Mutating a nanobody against a BppU N-terminal domain-containing protein

The target is a BppU N-terminal domain-containing protein from a Gammaproteobacteria bacterium, possibly a single domain of it: MASCAEEIHVGDIGTVFRIALTDCDVAVDLTGATTLEIIFLKPDATSVTKTATLFGVATDGVIQYSTIADDLDTAGIWKMQAKITLPTGTWSSDVEKFRVYTNLV

The starting nanobody, numbered sequentially along its chain: QVQLQESGGGLVQAGGSLRLSCAASRSISSFISMNWYRQPPGMQRELVATIFSSGRTNYADSVKGRFTISRDRARNTVYLQMNSLKPEDTGVYYCNAYLGISLPSGSGEYWGQGTQVTVSS

Backbone model:
């Protein structure tokens, strides 16, 4: 299926970001987590922290966030990272990168 | 930007076995799920098996007990072991991966080119 679907544009609404949390390739069990967050670092070096929700079951170790108006406001390379709080401590995922493209408007 | 390449299809007699492979152009550890679909002749594409990032698996009722989805992270490859094949299993088998960013249009999936499986009596 050929697609330009992986291109995210400024102003897009409803783009879903999902992050799988693993420790040595084993899914992190998110049962009992008190906070689930995705941190976004914009191309201009500002950061925004979003409250995330589970995707699937807690033992899958996946969290997600769906964008709303004004979330994707800057073209360029963004970074994202999960940050979770469990009864046993606070854990951060590896950093992932993605590109947001400008529109013709 | 992710390429998926299926292999292992072919002609096999009923009761036989085949192992399909799907090699990914990047680490499969970053995928939320990887899937096998099939399209029987003249029919719509249908989901056959899923492996989630956690390793959890799910199967269509028509293949439970006969097919096994698995993965090899070191080779960035997902497999479909197909045993006790029936003529009804004939079709084009597609590998599909979901990489964790999904657009409202339903985009965010990556598909292979498909591999033909033909089961003769």

All structures here, and all verdicts on whether binding rises, falls or holds, are computed rather than measured.

Once P104I is made in CDR3, the predicted interaction with the target is undermined. The proline rests against the target's G14, while the isoleucine variant has no reliable pose. Proline's ring restricts the backbone, so it may be holding the loop in shape. The starting design remains the current lead.

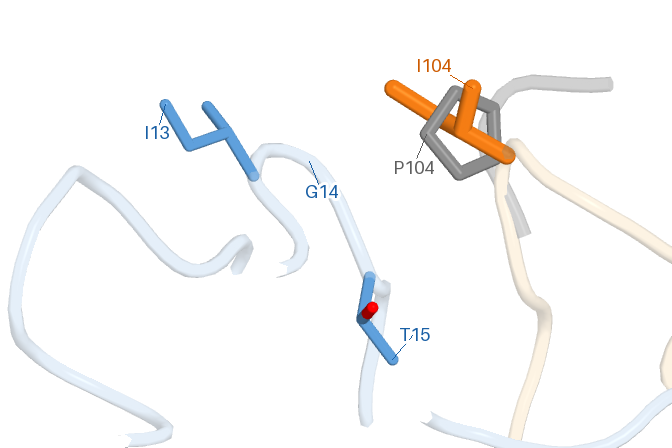
P104I beside target residues I13, G14 and T15, with the old side chain gray, the new one orange and the target's residues blue. The close-ups each come from a single predicted structure, whose polar contacts are dashed; only those that persist from model to model count as bonds in the text.

Predicted binding for I101V, also in CDR3: likely worse than the current lead's. The isoleucine nestles against the target's F17 and F98, and with valine the complex cannot be placed with confidence. Valine is one carbon shorter and may fall short of those aromatic rings. The isoleucine stays.

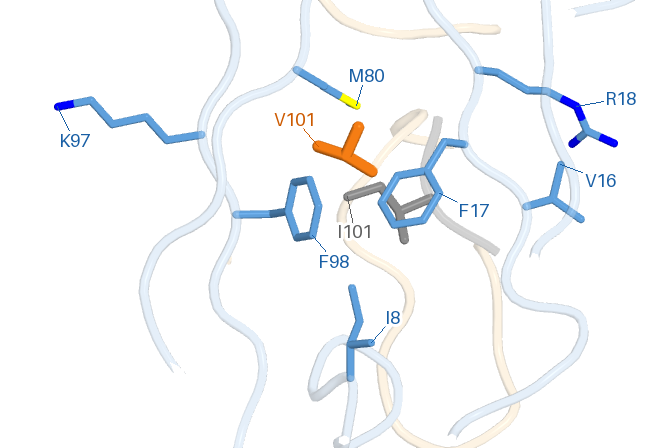
I101V laid onto the earlier design's pose, near target residues I8, F17, M80 and F98.

The modelled grip of the S54N/Y98F/S107F variant loosens. In the current lead, S54 in CDR2 hydrogen bonds to the target's D60, while in CDR3, Y98 hydrogen bonds to the target's R18 and S107 sits against its A5. All three hydroxyls go at once and no dependable pose emerges, so I can't single out a culprit. None of the three is kept.

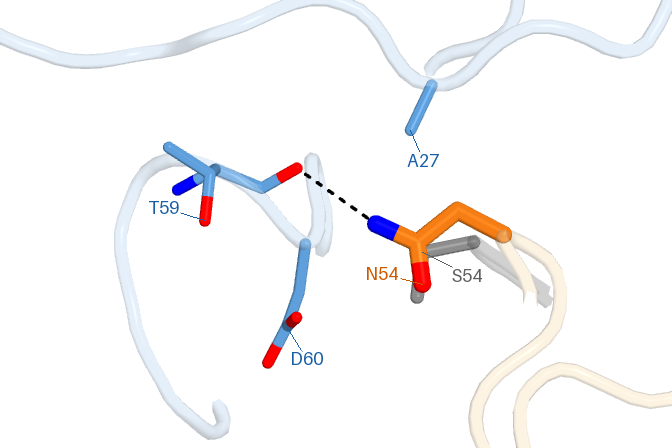
S54N with target residues A27, T59 and D60.

I'd call L103S neutral for predicted binding. This CDR3 leucine lies against the target's T15, whereas serine only grazes E6, G14 and T15. The binder's Y110 gains a contact with the target's A5. A large hydrophobic side chain seems dispensable at 103, but the current lead stands.

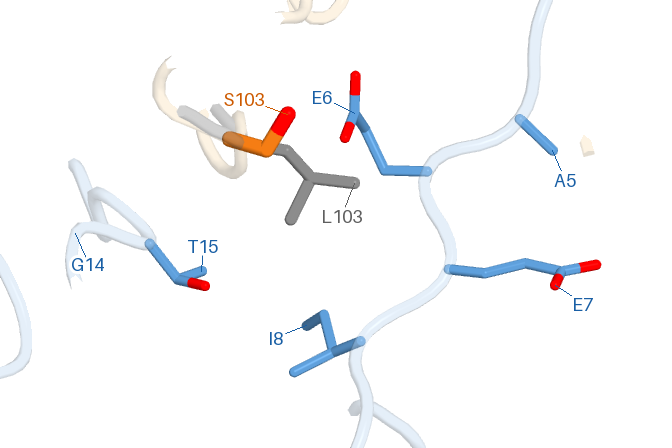
L103S among target residues A5, E6, G14 and T15.

With I32Q/I101L/S102Y, the computed interaction weakens. I32 in CDR1 covers the target's R18, A20, F55 and V62, I101 meets its F17 and F98, and S102 pairs backbone to backbone with its V16. The variant has no trustworthy pose and is dropped. A polar glutamine on a largely hydrophobic patch is a plausible cost, but so is either CDR3 change.

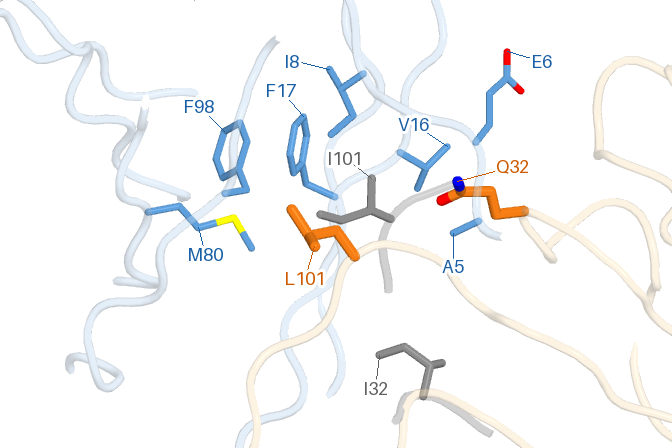
I101L and I32Q, with target residues including I8, V16, F17, M80 and F98.

Predicted binding for G100K in CDR3: likely far better than the current lead's. Lysine keeps the glycine's backbone hydrogen bond with the target's R18 and adds a salt bridge to its E96. The pose also shifts. The binder's F52 settles onto the target's D60 and V62, S54 leaves D60 for T22, and Y98 gives up its hydrogen bond to R18.

The new charge pair is the likeliest source of the gain, though the shift may contribute. Backbone pairing along a strand can leave a side chain free to do a second job, an opening that glycine cannot use. This variant becomes the current lead.

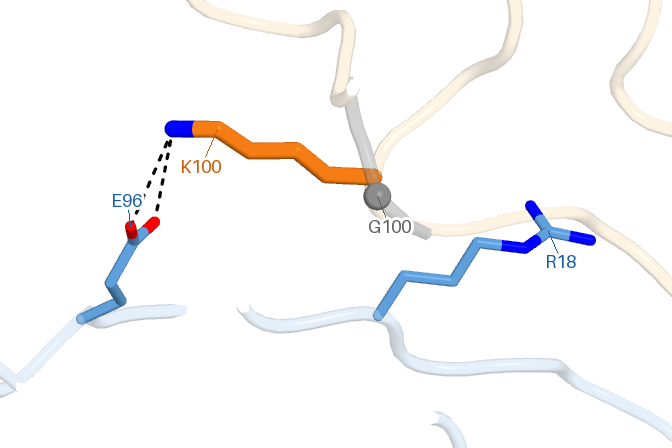
G100K with target residues R18 and E96.

The predicted grip of the Y98I variant neither tightens nor loosens. In the shifted pose, the tyrosine leans on the target's F55, and isoleucine does the same. Hydrophobic contact appears to be enough here, without a ring or hydroxyl. The current lead keeps its tyrosine.

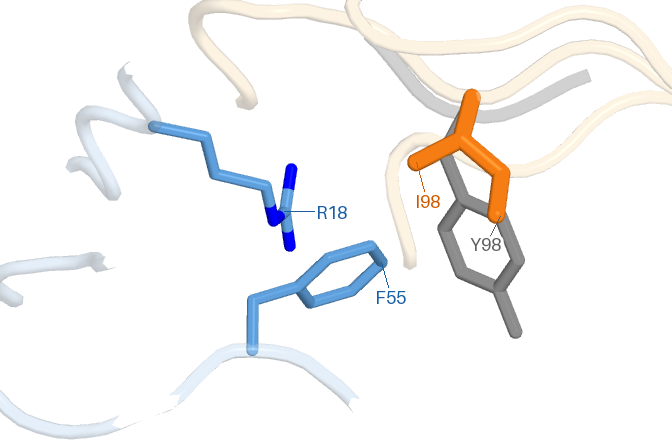
Y98I next to target residues R18 and F55.

I'd call I101P a loser for predicted binding. The isoleucine now sits among the target's I8, F17, M80 and F98. Proline retains the last three but loses I8, and the binder adopts a different pose. As with valine, a smaller side chain probably fills this hydrophobic cluster less well, and proline also constrains the backbone. It is not kept.

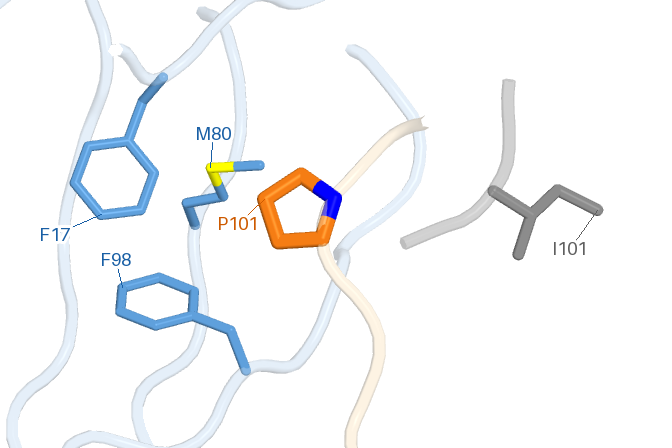
I101P with target residues F17, M80 and F98, the old binder laid onto the new pose.

Once S53Y is made in CDR2, the modelled interaction is undermined. Serine only brushes the target's A20, and tyrosine only brushes its E96. These faint contacts don't explain the drop. The serine stays.

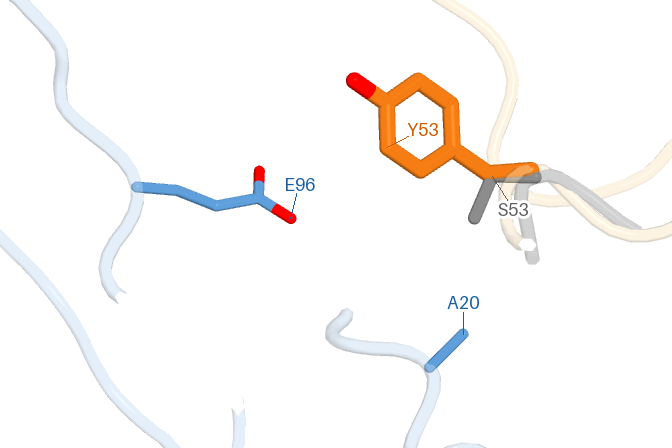
S53Y with target residues A20 and E96.

Predicted binding for F52H in CDR2: likely worse than the current lead's. Phenylalanine lies across the target's D60 and V62. Histidine stays against D60 and even hydrogen bonds to it, but loses V62. The polar bond apparently fails to make up for the lost hydrophobic contact, and the mutation is discarded.

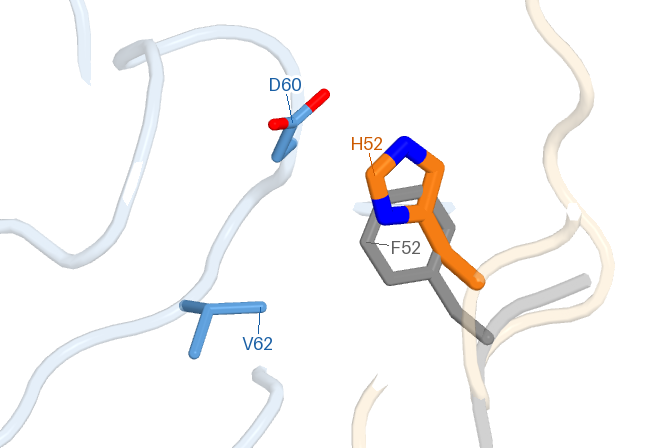
F52H beside target residues D60 and V62.

The computed grip of the R26H/F52R/S53Y variant loosens sharply. It replaces the CDR1 arginine that forms a salt bridge with the target's E6, puts a charge where F52 meets the target's D60 and V62, and repeats S53Y, which was unfavorable alone. No credible pose is found, so the blame cannot be divided. The current lead is unchanged.

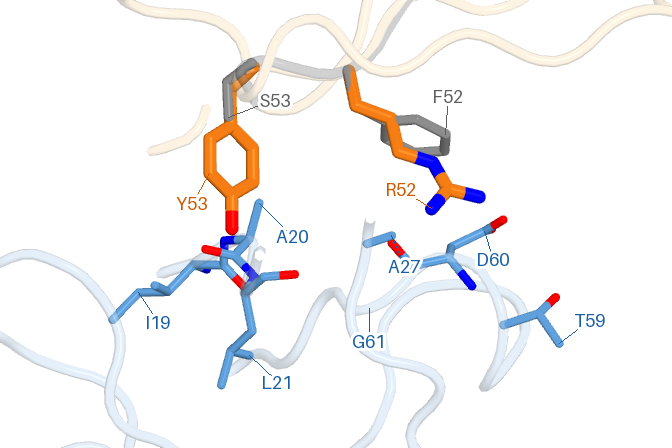
F52R and S53Y laid onto the earlier design's pose, near target residues including A20, A27, T59 and D60.

I'd call L99D in CDR3 a loser for predicted binding. Both residues hydrogen bond to the target's R18 through their backbone, so the differences lie elsewhere. The binder's I32, F52 and S54 lose contact with the target's I19, V62 and T22, respectively, while F52 picks up F55 and the binder's R56 picks up T59 and D60. Perhaps the leucine supports the binder's own loops in a way that a charged aspartate cannot. The leucine stays.

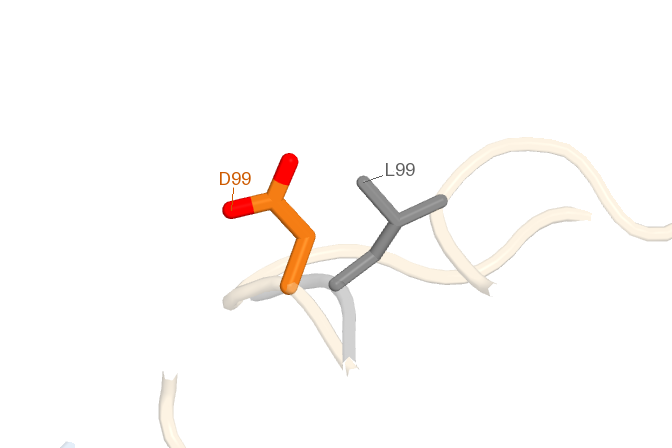
L99D, with no target residue close enough to be drawn.

With K100A/S102R/L103G in CDR3, the predicted interaction is badly undermined. Backbone pairing with the target's R18 and V16 survives, but alanine cannot form the salt bridge to E96, and glycine loses the leucine's contact with E6. R102 gains contact with the target's V16 and a hydrogen bond to its G14 backbone, yet puts a positive charge beside R18, where serine made a hydrogen bond. Lost attraction and added repulsion could both matter. The variant is rejected.

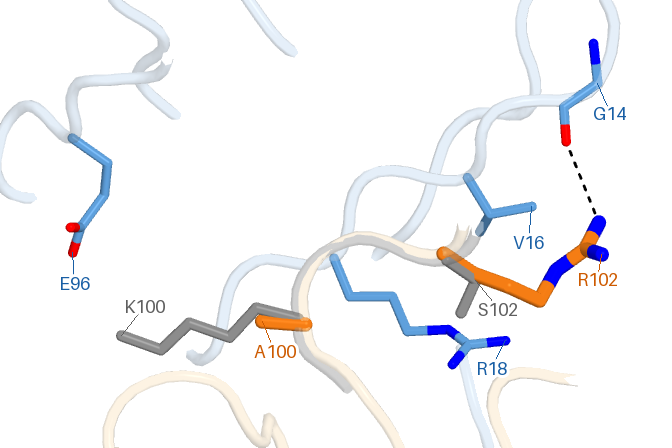
S102R and K100A with target residues G14, V16, R18 and E96.

Predicted binding for R26K in CDR1: likely equal to the current lead's. Arginine forms a salt bridge with the target's E6, whereas lysine makes no lasting contact. That this bridge can go unnoticed suggests it contributes little. The current lead keeps R26.

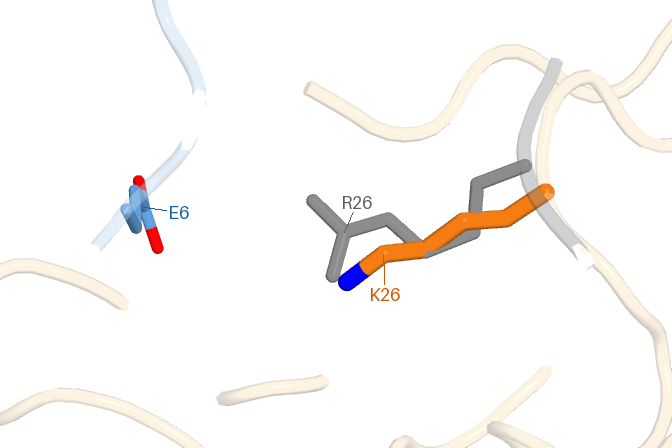
R26K with target residue E6.

The modelled grip of the S30R/Y98I/L103Q variant tightens. In CDR1, a serine with no stable contact becomes an arginine that forms a salt bridge with the target's E6. I98 takes over the contact with the target's F55. Q103 keeps the leucine's contact with E6, lies against T15, and hydrogen bonds to the target's D12, T15 and E7 backbone. The binder's Y110 also gains a hydrogen bond to E6, while P104 loses touch with the target's I13 and T15.

Y98I was neutral alone, which points toward the other two mutations without separating them. Both suit this acidic, polar region, since arginine brings the opposite charge and glutamine can both donate and accept hydrogen bonds. All three carry forward in the new current lead.

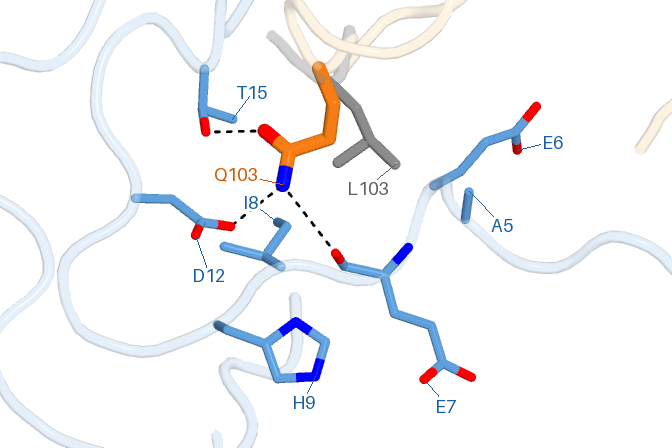
L103Q with target residues including E6, E7, D12 and T15.

I'd call S105V in CDR3 neutral for predicted binding. Serine has no consistent contact, and valine merely skims the target's A5, probably too lightly to matter. The serine stays.

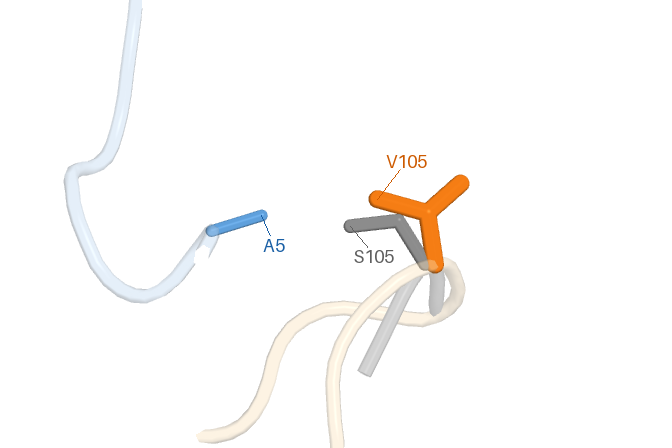
S105V near target residue A5.

Once N58Y/I98T/L99N is made, the computed interaction weakens. Tyrosine at 58 in CDR2 loses the asparagine's hydrogen bond to the target's D60. T98 still meets the target's F55 and N99 keeps the backbone bond to its R18, while the binder's Q103 slips off E6. The lost D60 bond is one suspect, and the more polar side chains at 98 and 99 are others, the latter echoing L99D. None is kept.

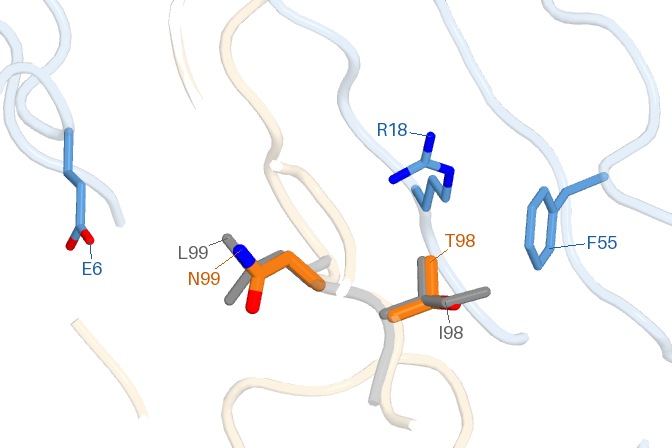
I98T and L99N with target residues E6, R18 and F55.

Predicted binding for F52L: likely better than the current lead's. Leucine touches the target's D60 and V62, just as phenylalanine does. Elsewhere, the binder's R56 gains a hydrogen bond to the target's T59, and the backbone of its Q1 gains one to E6, while Q103 loses contact with E6. Taken with F52H, this suggests that the site prefers a nonpolar side chain, and that a smaller one may let CDR2 seat better. This variant becomes the current lead.

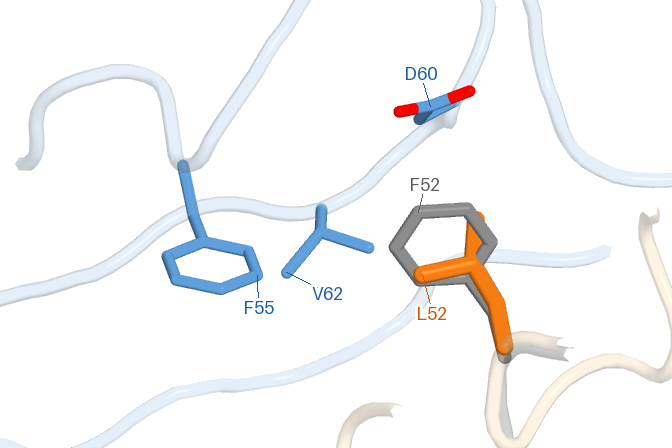
F52L with target residues F55, D60 and V62.

The predicted grip of the I32P/P104S/S105V variant loosens greatly, and no convincing pose remains. I32 had covered the target's R18, I19, A20, F55 and V62, P104 had rested on its G14, and S105 had only grazed its A5. S105V was harmless alone in an earlier lead, so suspicion falls on adding a proline to CDR1, removing one from CDR3, or both. The variant is dropped.

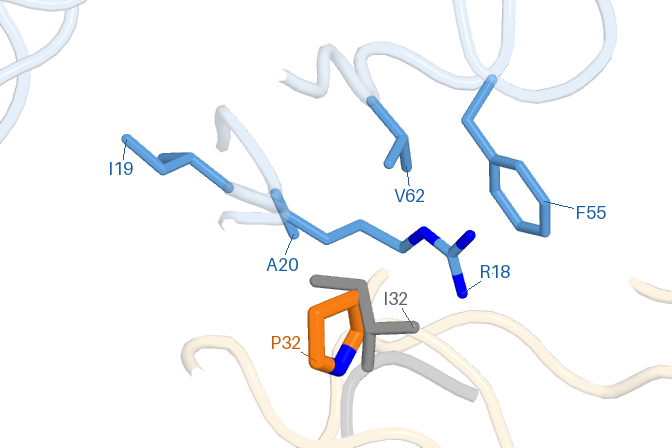
I32P with target residues R18, I19, A20, F55 and V62.

The best design overall carries S30R/F52L/Y98I/G100K/L103Q. It is predicted to bind far better than the start, with a moderately confident modelled interface: QVQLQESGGGLVQAGGSLRLSCAASRSISRFISMNWYRQPPGMQRELVATILSSGRTNYADSVKGRFTISRDRARNTVYLQMNSLKPEDTGVYYCNAILKISQPSGSGEYWGQGTQVTVSS

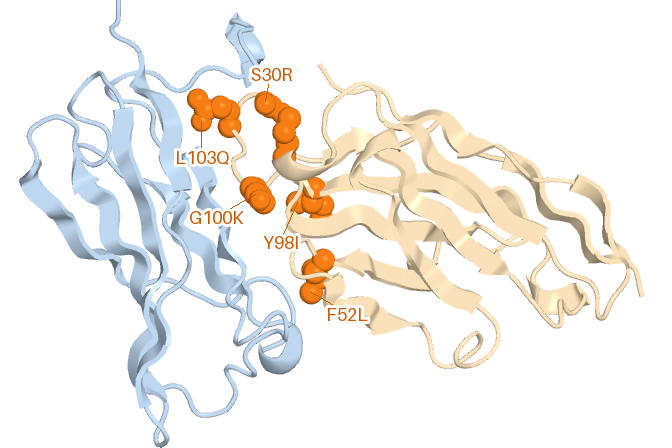
The whole final complex, with the target pale blue, the binder pale orange and the side chains that differ from the start as orange spheres.

For this target, the predictions favor a CDR3 that pairs its backbone with the strand carrying V16 and R18, through binder positions 100 and 102. Along that stretch they favor lysine at 100 to reach the target's E96, the clearest single gain, and isoleucine at 101 to fill the cluster of I8, F17, M80 and F98. Leucine at 99 and proline at 104 appear to support the loop, and serine at 102 hydrogen bonds to the target's R18.

Around the target's F55 and V62, the predictions favor hydrophobic side chains: isoleucine at 32, leucine at 52, and isoleucine or tyrosine at 98. At the acidic edges they favor charged and polar partners, with the binder's R56 and N58 facing D60, R30 facing E6, and Q103 facing D12 and T15. The support for binder positions 30, 32, 58, 102 and the glutamine at 103 comes from modelled contacts and combined mutations, and R56 was never varied, so those preferences are less certain.

The predictions argue against shrinking I101, replacing P104, and introducing histidine at 52, tyrosine at 53 or aspartate at 99. More tentatively, they disfavor a positive charge beside the target's R18 and a polar residue or proline at binder position 32.